# Mutating a minibinder against isopentenyl-diphosphate Delta-isomerase

The target is isopentenyl-diphosphate Delta-isomerase.

Target sequence: MNQMIEELLILVNQQDTPIGTMPKLLAHQRGCLHRAFSIFIFNHKNELLIQQRALHKYHSAGQWANSCCSHPRPQEETHDAALRRLNDELGFSTELKHVGEFIYKADVYGGLIEHEYDHLFVGYYDALVIPNPDEVSAIRWVSLDVLDKEIRIHPEKFTPWFKKIWEKYPLLNFYS

Starting binder sequence: MSEIEKLLNKLMEEYAESDAPNSPDSPEDAARSVLAKAYSKMPSGYVRTAAEQRRYYRRALRYVRRVRRERRRQ

Computed backbone of the complex, before any changes:
């Protein structure tokens, strides 16, 4: 058993009910609705941790996004997957609170389609973040006011999903 | 020499001259603390490349470990 196993995504219906699995690239080629999560990490100054995607990523390479986004594996609980990927990408662990969900669909570079049932998590961290350079090229802690202005002025620097979350879920509402 | 490197060098020297090497915390946590303090002195929104930060963390960790070994020999 030495074959590489391609990453499988959980396909879901509009109610987040699992209906099958599919290889990650194929799911994005076909635009199939699949389960995902997005993590937003804040510090005590209410600055959001944003990451710049590594240049080798299959889409949106070098663009800025929220703290961490990824997919649960088959049979993996979404909260556990969020904790796992946060640690893999950013090198730390913290409590994550599920604060919402939304479905979005966006064309991305290379003819790929992101179509996600996206679960939103918030966490807090004030210590040093040491990102994994294989996943993340850079990080910033940025205030929400500055971030809003940067997204408006330079929308091309930010991933499509981050812009869509920003439009629908003003991050201040995550705390209410 | 970059500003962040100058700050890190200064803070590592301060670490070695203080009582912090005698602390029971791990060398990894001490190195993180030294590097975090250096970054805290940079402007808000400062871009931290993953490779640069990883390099500085490794340097801080080696330094902390060396200082702690030398203190134990005294």
């Amino acid at each position: 058993m030495n074959q590489m196993i391609e990453e499988l995504l959980i396909l879901v219906n509009q109610q987040d009910t699992p209906i099958g699995t599919m290889p990650k690239l194929l799911a994005h080629q076909r635009g199939c609705l699949h389960r995902a999560f997005s993590i937003f990490i804040f510090n005590h100054k209410n600055e959001l941790l944003i990451q710049q995607r590594a240049l080798h990523k299959y889409h949106s390479a070098g663009q800025w996004a929220n703290s961490c986004c990824s997919h649960p594996r088959p049979q993996e609980e979404t909260h556990d997957a969020a904790l796992r990927r946060l640690n893999d990408e950013l090198g730390f662990s913290t409590e994550l609170k599920h604060v919402g969900e939304f479905i979005y669909k966006a064309d991305v570079y290379g003819g790929l389609i992101e179509h996600e049932y996206d679960h939103l998590f918030v966490g807090y961290y004030d210590a040093l973040v040491i990102p994994n350079p294989d996943e993340v090229s850079a990080i910033r802690w940025v205030s929400l006011d500055v971030l809003d202005k940067e997204i408006r002025i330079h929308p091309e620097k930010f991933t499509p999903w981050f812009k869509k979350i920003w439009e629908k879920y003003p991050l201040l509402n995550f705390y209410s | 020499m970059s500003e962040i490197e100058k700050l890190l060098n200064k803070l590592m020297e301060e670490y070695a001259e203080s009582d912090a090497p005698n602390s029971p915390d791990s060398p990894e946590d001490a190195a993180r603390s030294v590097l975090a303090k250096a970054y805290s002195k940079m402007p808000s929104g400062y871009v931290r490349t993953a490779a640069e930060q990883r390099r500085y963390y490794r340097r801080a960790l080696r330094y902390v470990r060396r200082v702690r070994r030398e203190r134990r020999r005294q």

All structures and binding effects described here are computed predictions, not laboratory measurements.

## Candidate 1: A36→H/R48→I

A36→H/R48→I is expected to improve binding greatly over the starting design. In the binder's second helix, A36 touches only target L128, whereas histidine also rests against D126 and A127 and hydrogen-bonds to the D126 backbone. In the binder loop that follows, I48 keeps arginine's packing and backbone pairing with target I139, and its β-branched shape plausibly suits that strand. Binder S40 and S44 also gain hydrogen bonds to target K45 and S143, respectively.

Neither mutation can take sole credit. Both carry forward into the baseline, the best design so far, on which each new candidate is built.

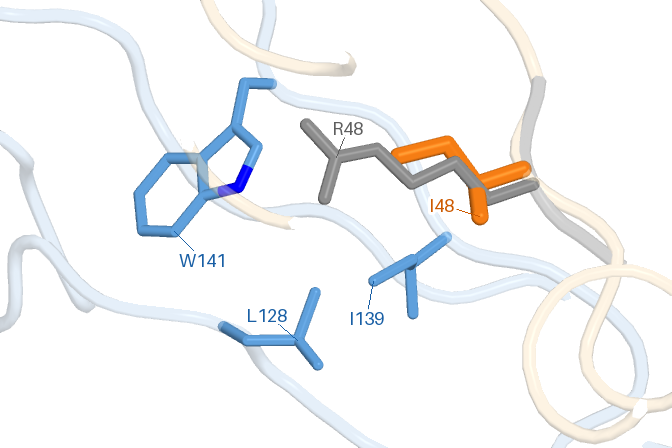
R48→I near target L128, I139 and W141, with the old side chain gray, the new one orange and target residues blue. In every panel, a dashed line is a polar contact in that particular model; the text follows the consensus of the predictions, so the two can differ.

## Candidate 2: L35→M/A50→S

If L35→M/A50→S were made, predicted binding would be compromised. In helix 2, methionine meets target L128 just as leucine does. In helix 3, S50 retains alanine's backbone pairing with target S137 and adds hydrogen bonds to the V136 and S137 backbones, while binder Q53 loses touch with L128. The extra bonds may not repay the cost of taking a hydroxyl out of water, or methionine may fit less snugly. The baseline stays.

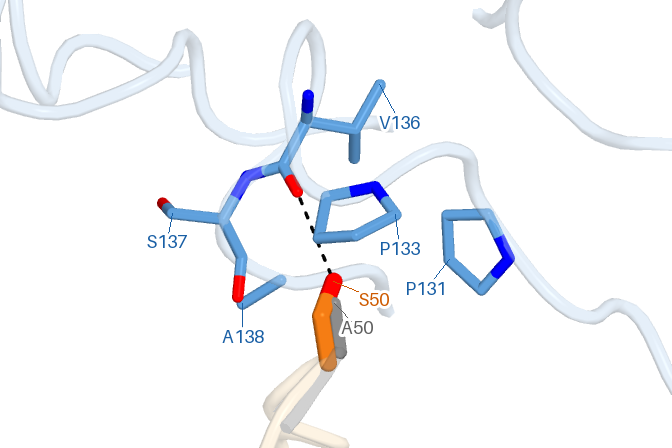
A50→S beside target P131, P133, V136, S137 and A138.

## Candidate 3: H36→F/R54→W

The H36→F/R54→W variant is predicted to bind about as well as the baseline. Phenylalanine covers the same target residues as histidine, D126 to L128, but cannot hydrogen-bond to D126, and the bond from binder S40 to target K45 also disappears. In helix 3, W54 keeps arginine's contact with target P133, reaches I130 and bonds to the P131 backbone. Gains at one site may offset losses at the other. Neither mutation is kept.

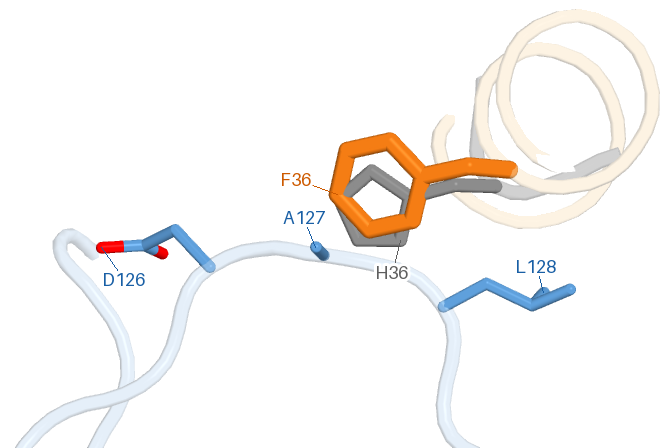
H36→F against target D126, A127 and L128.

## Candidate 4: L35→Q/A50→D

Carrying L35→Q/A50→D, the binder is predicted to bind far worse than the baseline. No reliable bound arrangement emerges, so only the old contacts offer clues. Glutamine puts a polar group where leucine meets the greasy target L128, and aspartate brings a charge to where alanine nestles against target P133 and S137. Either could be costly to bury, and both are dropped.

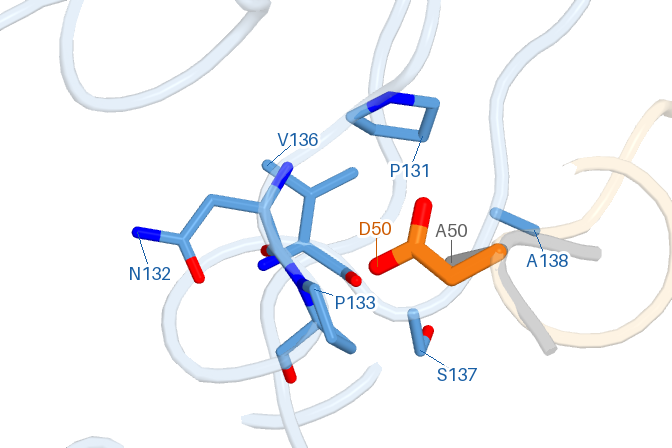
A50→D, laid onto the earlier design's pose, near target P131, N132, P133, V136, S137 and A138.

## Candidate 5: H36→D/Q53→I

Predicted affinity after H36→D/Q53→I stands level with that of the baseline. D36 gives up histidine's contacts with target D126 but hydrogen-bonds to the L128 backbone. In helix 3, isoleucine trades glutamine's L128 contact and bond to the V129 backbone for a nonpolar seat among target I130, P131 and I139. Binder R32 and Y39 also leave L128, with Y39 now meeting W141. The exchanges appear to balance, and the baseline is retained.

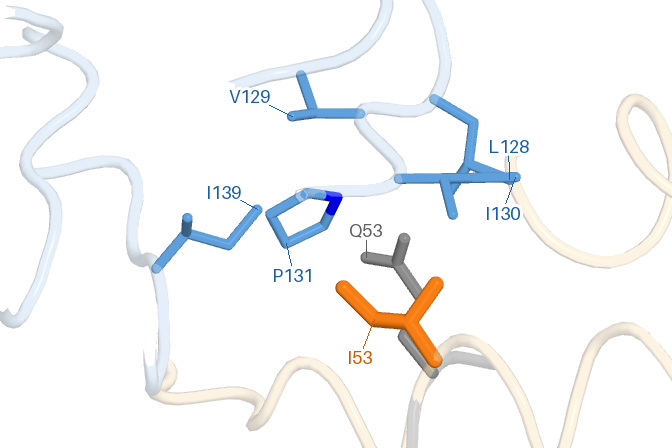
Q53→I among target L128, V129, I130, P131 and I139.

## Candidate 6: I48→L/Q53→F

Modelling I48→L/Q53→F suggests much poorer binding. L48 still pairs with the backbone of target I139 but loses isoleucine's packing there. F53 touches target L128 and P131, giving up glutamine's I130 contact and its bond to V129. Leucine may have the wrong shape for the strand, or the ring may be too bulky for the space that isoleucine occupies in candidate 5. Both are discarded.

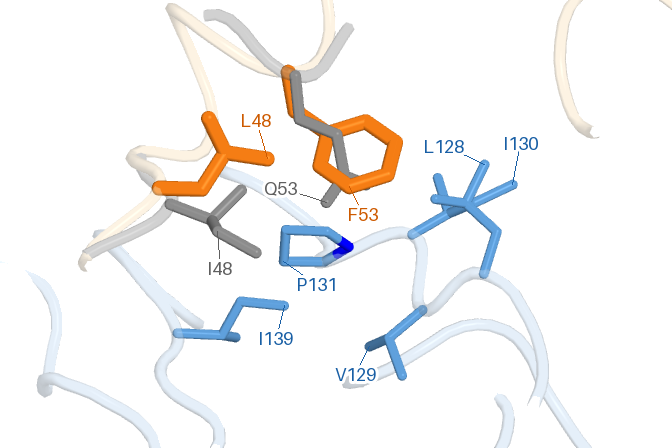
Q53→F and I48→L with target L128, V129, I130, P131 and I139.

## Candidate 7: H36→I/G45→S

H36→I/G45→S is expected to weaken binding sharply. The model finds no dependable placement for this binder. Isoleucine cannot make histidine's hydrogen bond, though phenylalanine lacks it too, without a net penalty in candidate 3. That casts suspicion on the loop, where binder G45 uses its backbone to bond to target R140 and W141 and may need a conformation that is easy only for glycine. Isoleucine's branching could also strain the helix. The baseline stands.

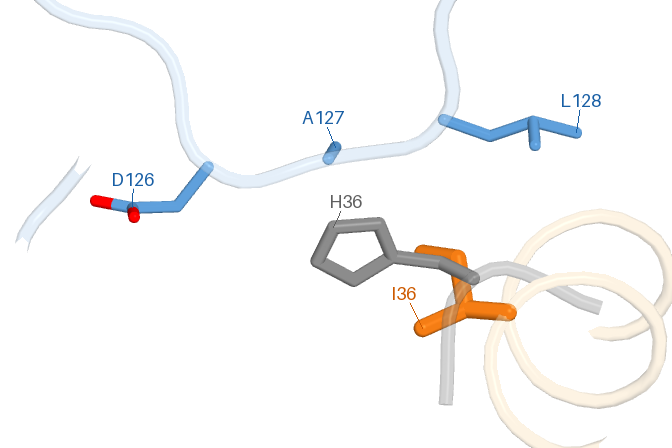
H36→I beside target D126, A127 and L128.

## Candidate 8: S40→D/V47→W

With S40→D/V47→W, modelled binding would suffer. D40, in helix 2, keeps serine's backbone bond to target K45 and adds a salt bridge to it. In the loop, W47 preserves valine's packing on target W64 and R140 and extends to A138. These contacts do not explain the decline, although exposed salt bridges often contribute little and tryptophan may crowd the site. Neither carries forward.

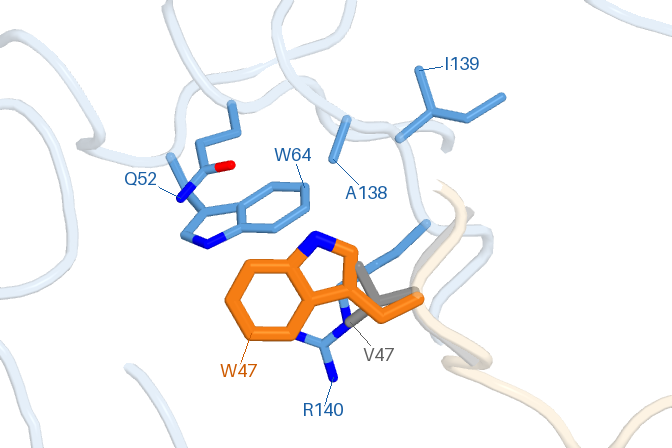
W47 from V47→W, surrounded by target Q52, W64, A138, I139 and R140.

## Candidate 9: L35→I/H36→F

The L35→I/H36→F variant is predicted to bind less avidly than the baseline. I35 still touches target L128. As in candidate 3, F36 covers target D126 to L128 without histidine's hydrogen bond, and binder S40 loses its bond to target K45. Here there is no W54 that might compensate, and isoleucine may add a cost of its own. The baseline is unchanged.

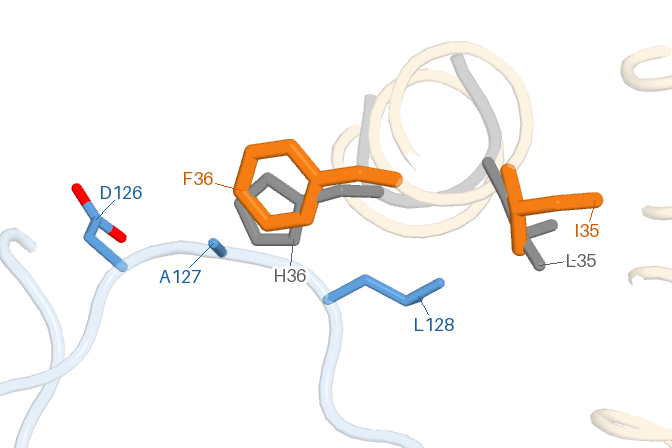
H36→F and L35→I facing target D126, A127 and L128.

## Candidate 10: L35→M/I48→M

With L35→M/I48→M, the binder is expected to bind worse than the baseline. Both methionines keep their predecessors' partners, target L128 for position 35 and I139 for position 48. Nearby, however, binder R32 slips off target I130 and binder Q53 off L128. Flexible methionines may hold the interface less firmly, and L35→M is shared with candidate 2, which also declines. Both are set aside.

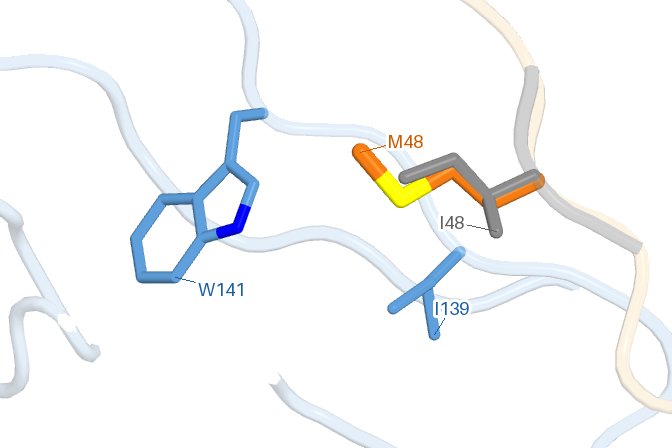
I48→M next to target I139 and W141.

## Candidate 11: R32→Y/L35→F

Computed affinity after R32→Y/L35→F falls far below that of the baseline. No trustworthy complex is obtained. In the baseline, R32 lies across target L128 and I130, and L35, one helical turn along, also meets L128. Rigid rings at both positions may leave too little room for that target leucine. Neither is adopted.

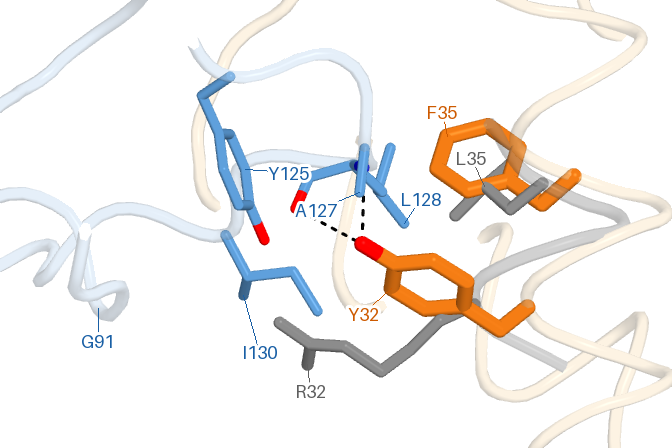
R32→Y and L35→F near target G91, Y125, A127, L128 and I130.

## Candidate 12: L35→V/S40→Y

The prediction for L35→V/S40→Y is poorer binding. V35 still reaches target L128, while Y40 keeps the backbone bond to target K45 and now packs against that lysine. The contacts offer no clear cause, but valine is shorter than leucine and less favorable in a helix, which could outweigh anything tyrosine adds. The baseline holds.

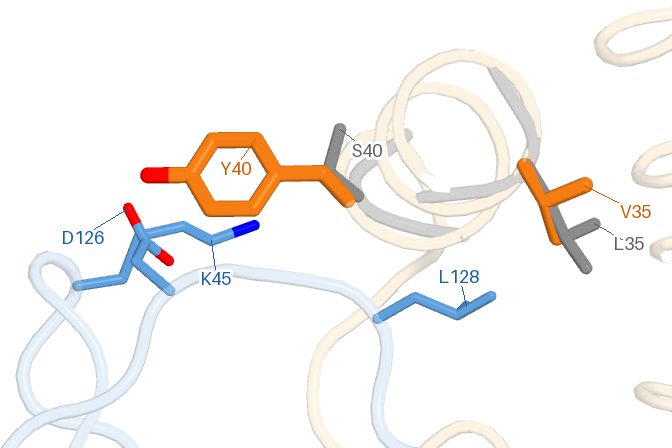
S40→Y and L35→V with target K45, D126 and L128.

## Candidate 13: S40→P/Y57→K

S40→P/Y57→K is expected to weaken binding severely. The model cannot settle on a convincing pose. Binder S40 bonds to target K45 through its backbone, and proline could distort that part of helix 2. Y57, in helix 3, has no stable target contact in the baseline, making proline the likelier culprit, though tyrosine might support the binder's own fold. Both are rejected.

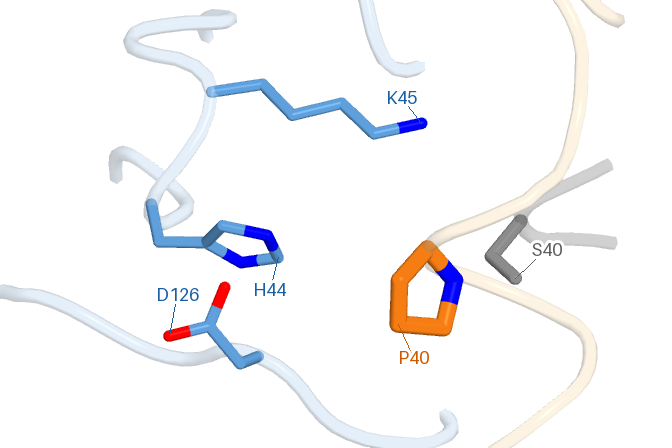
S40→P near target H44, K45 and D126.

## Candidate 14: R32→A/Q53→V

If R32→A/Q53→V were made, predicted binding would improve. A32 keeps arginine's contact with target L128 but lets go of I130. V53 sheds glutamine's L128 contact and V129 bond, settling against target I130 and P131. Elsewhere, binder H36 gains a bond to the target A127 backbone, Y39 switches from L128 to W141 and T49 meets A138, while G45 loses its bond to R140.

Smaller nonpolar side chains may let the helices seat more comfortably, though their separate effects are unknown. Both join H36 and I48 in the new baseline.

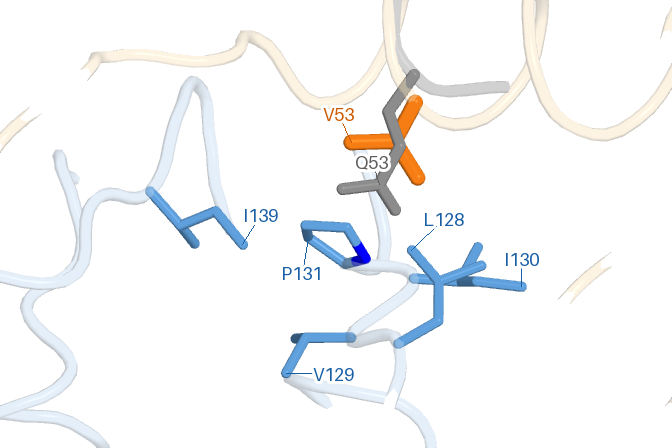
Q53→V among target L128, V129, I130, P131 and I139.

## Candidate 15: L35→I/V47→L

The L35→I/V47→L variant is expected to bind about as well as the new baseline. I35 maintains contact with target L128, and L47 adds A138 to valine's partners, W64 and R140. Binder G45 regains its bond to target R140, but H36 loses its bonds to A127 and L128, and T49 leaves A138. These modest nonpolar swaps seem to redistribute contacts without net benefit, and are not kept.

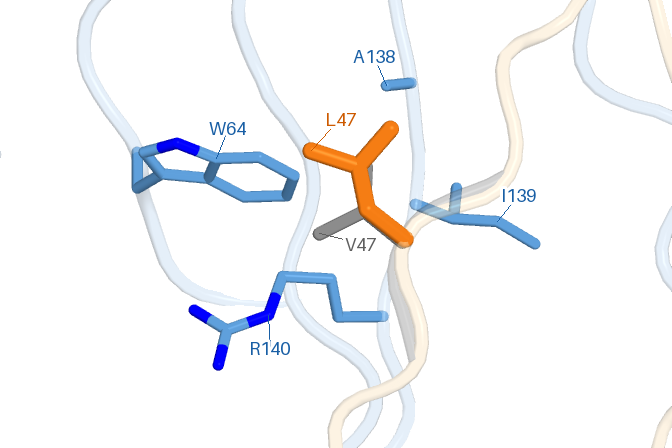
V47→L against target W64, A138, I139 and R140.

## Candidate 16: A32→E/Y57→I

Carrying A32→E/Y57→I, the binder is modelled to bind like the baseline. E32 reaches target I130 as well as L128. Y57 touches target I130 in this baseline, and isoleucine keeps that contact while adding L128. Meanwhile, binder H36 loses its packing on target D126 and its bond to A127, perhaps cancelling the gains. The baseline remains.

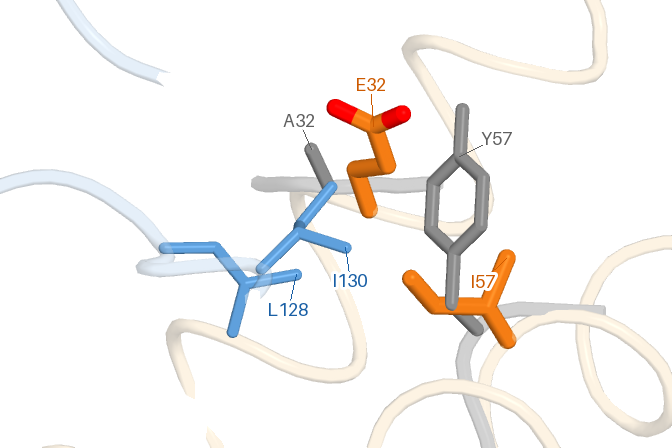
Y57→I and A32→E beside target L128 and I130.

## Candidate 17: A32→K/H36→A

Predicted affinity after A32→K/H36→A sits below that of the baseline. Lysine adds target I130 to the L128 contact, much as glutamate does. A36 keeps only L128, forfeiting histidine's packing on target D126 and A127 and all its bonds to the backbone there. That loss is the likelier explanation and fits candidate 1, although lysine's charge could contribute. Both are dropped.

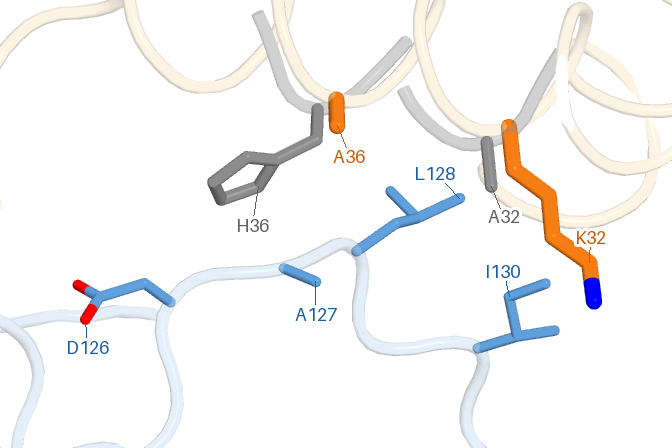
H36→A and A32→K with target D126, A127, L128 and I130.

## Candidate 18: V53→A/R54→V

Modelling V53→A/R54→V suggests essentially unchanged binding. A53 keeps target I130 but loses P131, and V54 only grazes I130, where arginine lies against both I130 and P133. Binder Y39 returns from target W141 to L128 and G45 bonds to R140 again, while H36 and T49 lose their links to A127 and A138. This face of helix 3 apparently tolerates trimming, but the baseline is kept.

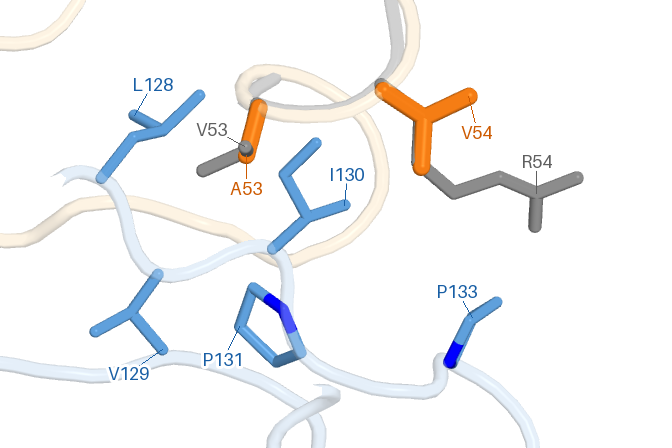
V53→A and R54→V near target L128, V129, I130, P131 and P133.

## The final design

The best design overall is candidate 14, which differs from the start by R32→A/A36→H/R48→I/Q53→V. It is predicted to bind far better than the starting binder, and its interface is modelled with confidence.

Final sequence: MSEIEKLLNKLMEEYAESDAPNSPDSPEDAAASVLHKAYSKMPSGYVITAAEVRRYYRRALRYVRRVRRERRRQ

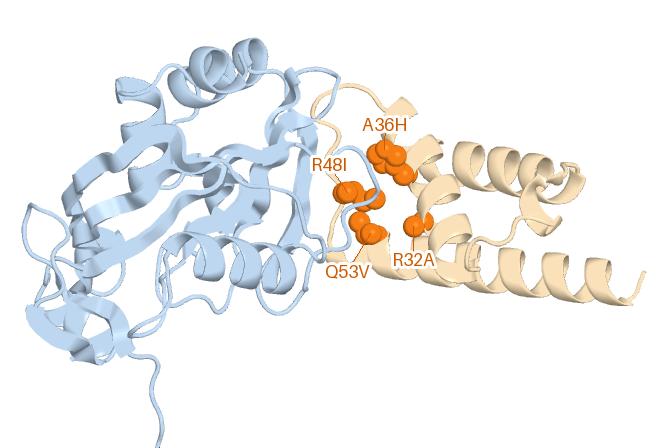
The whole final complex, with the target pale blue, the binder pale orange and side chains that differ from the start as orange spheres.

## What this target wants from a binder

Because the mutations come in pairs, these preferences are inferences. Around target D126 to L128, the predictions favor leucine at binder position 35 and, at 36, a side chain that both packs and hydrogen-bonds to the target backbone. Histidine does this in the best design, and aspartate holds level alongside I53. Alanine suffices at 32.

Along target S137 to W141, the predictions favor backbone pairing through binder G45, I48 and A50, with glycine, a β-branched hydrophobe and a small nonpolar residue in those respective roles. Valine or leucine at 47 covers target W64 and R140, while binder S40 and S44 supply hydrogen bonds to target K45 and E47. Against target I130 and P131, a compact aliphatic residue suits position 53, and positions 54 and 57 look more permissive.

The predictions argue against aromatic bulk at 32, 35, 47 or 53, polar replacements at 35 or 50, proline at 40 and giving up G45. Extra contacts alone do not reliably improve predicted binding; what appears to count is a close nonpolar fit that preserves the backbone hydrogen bonds.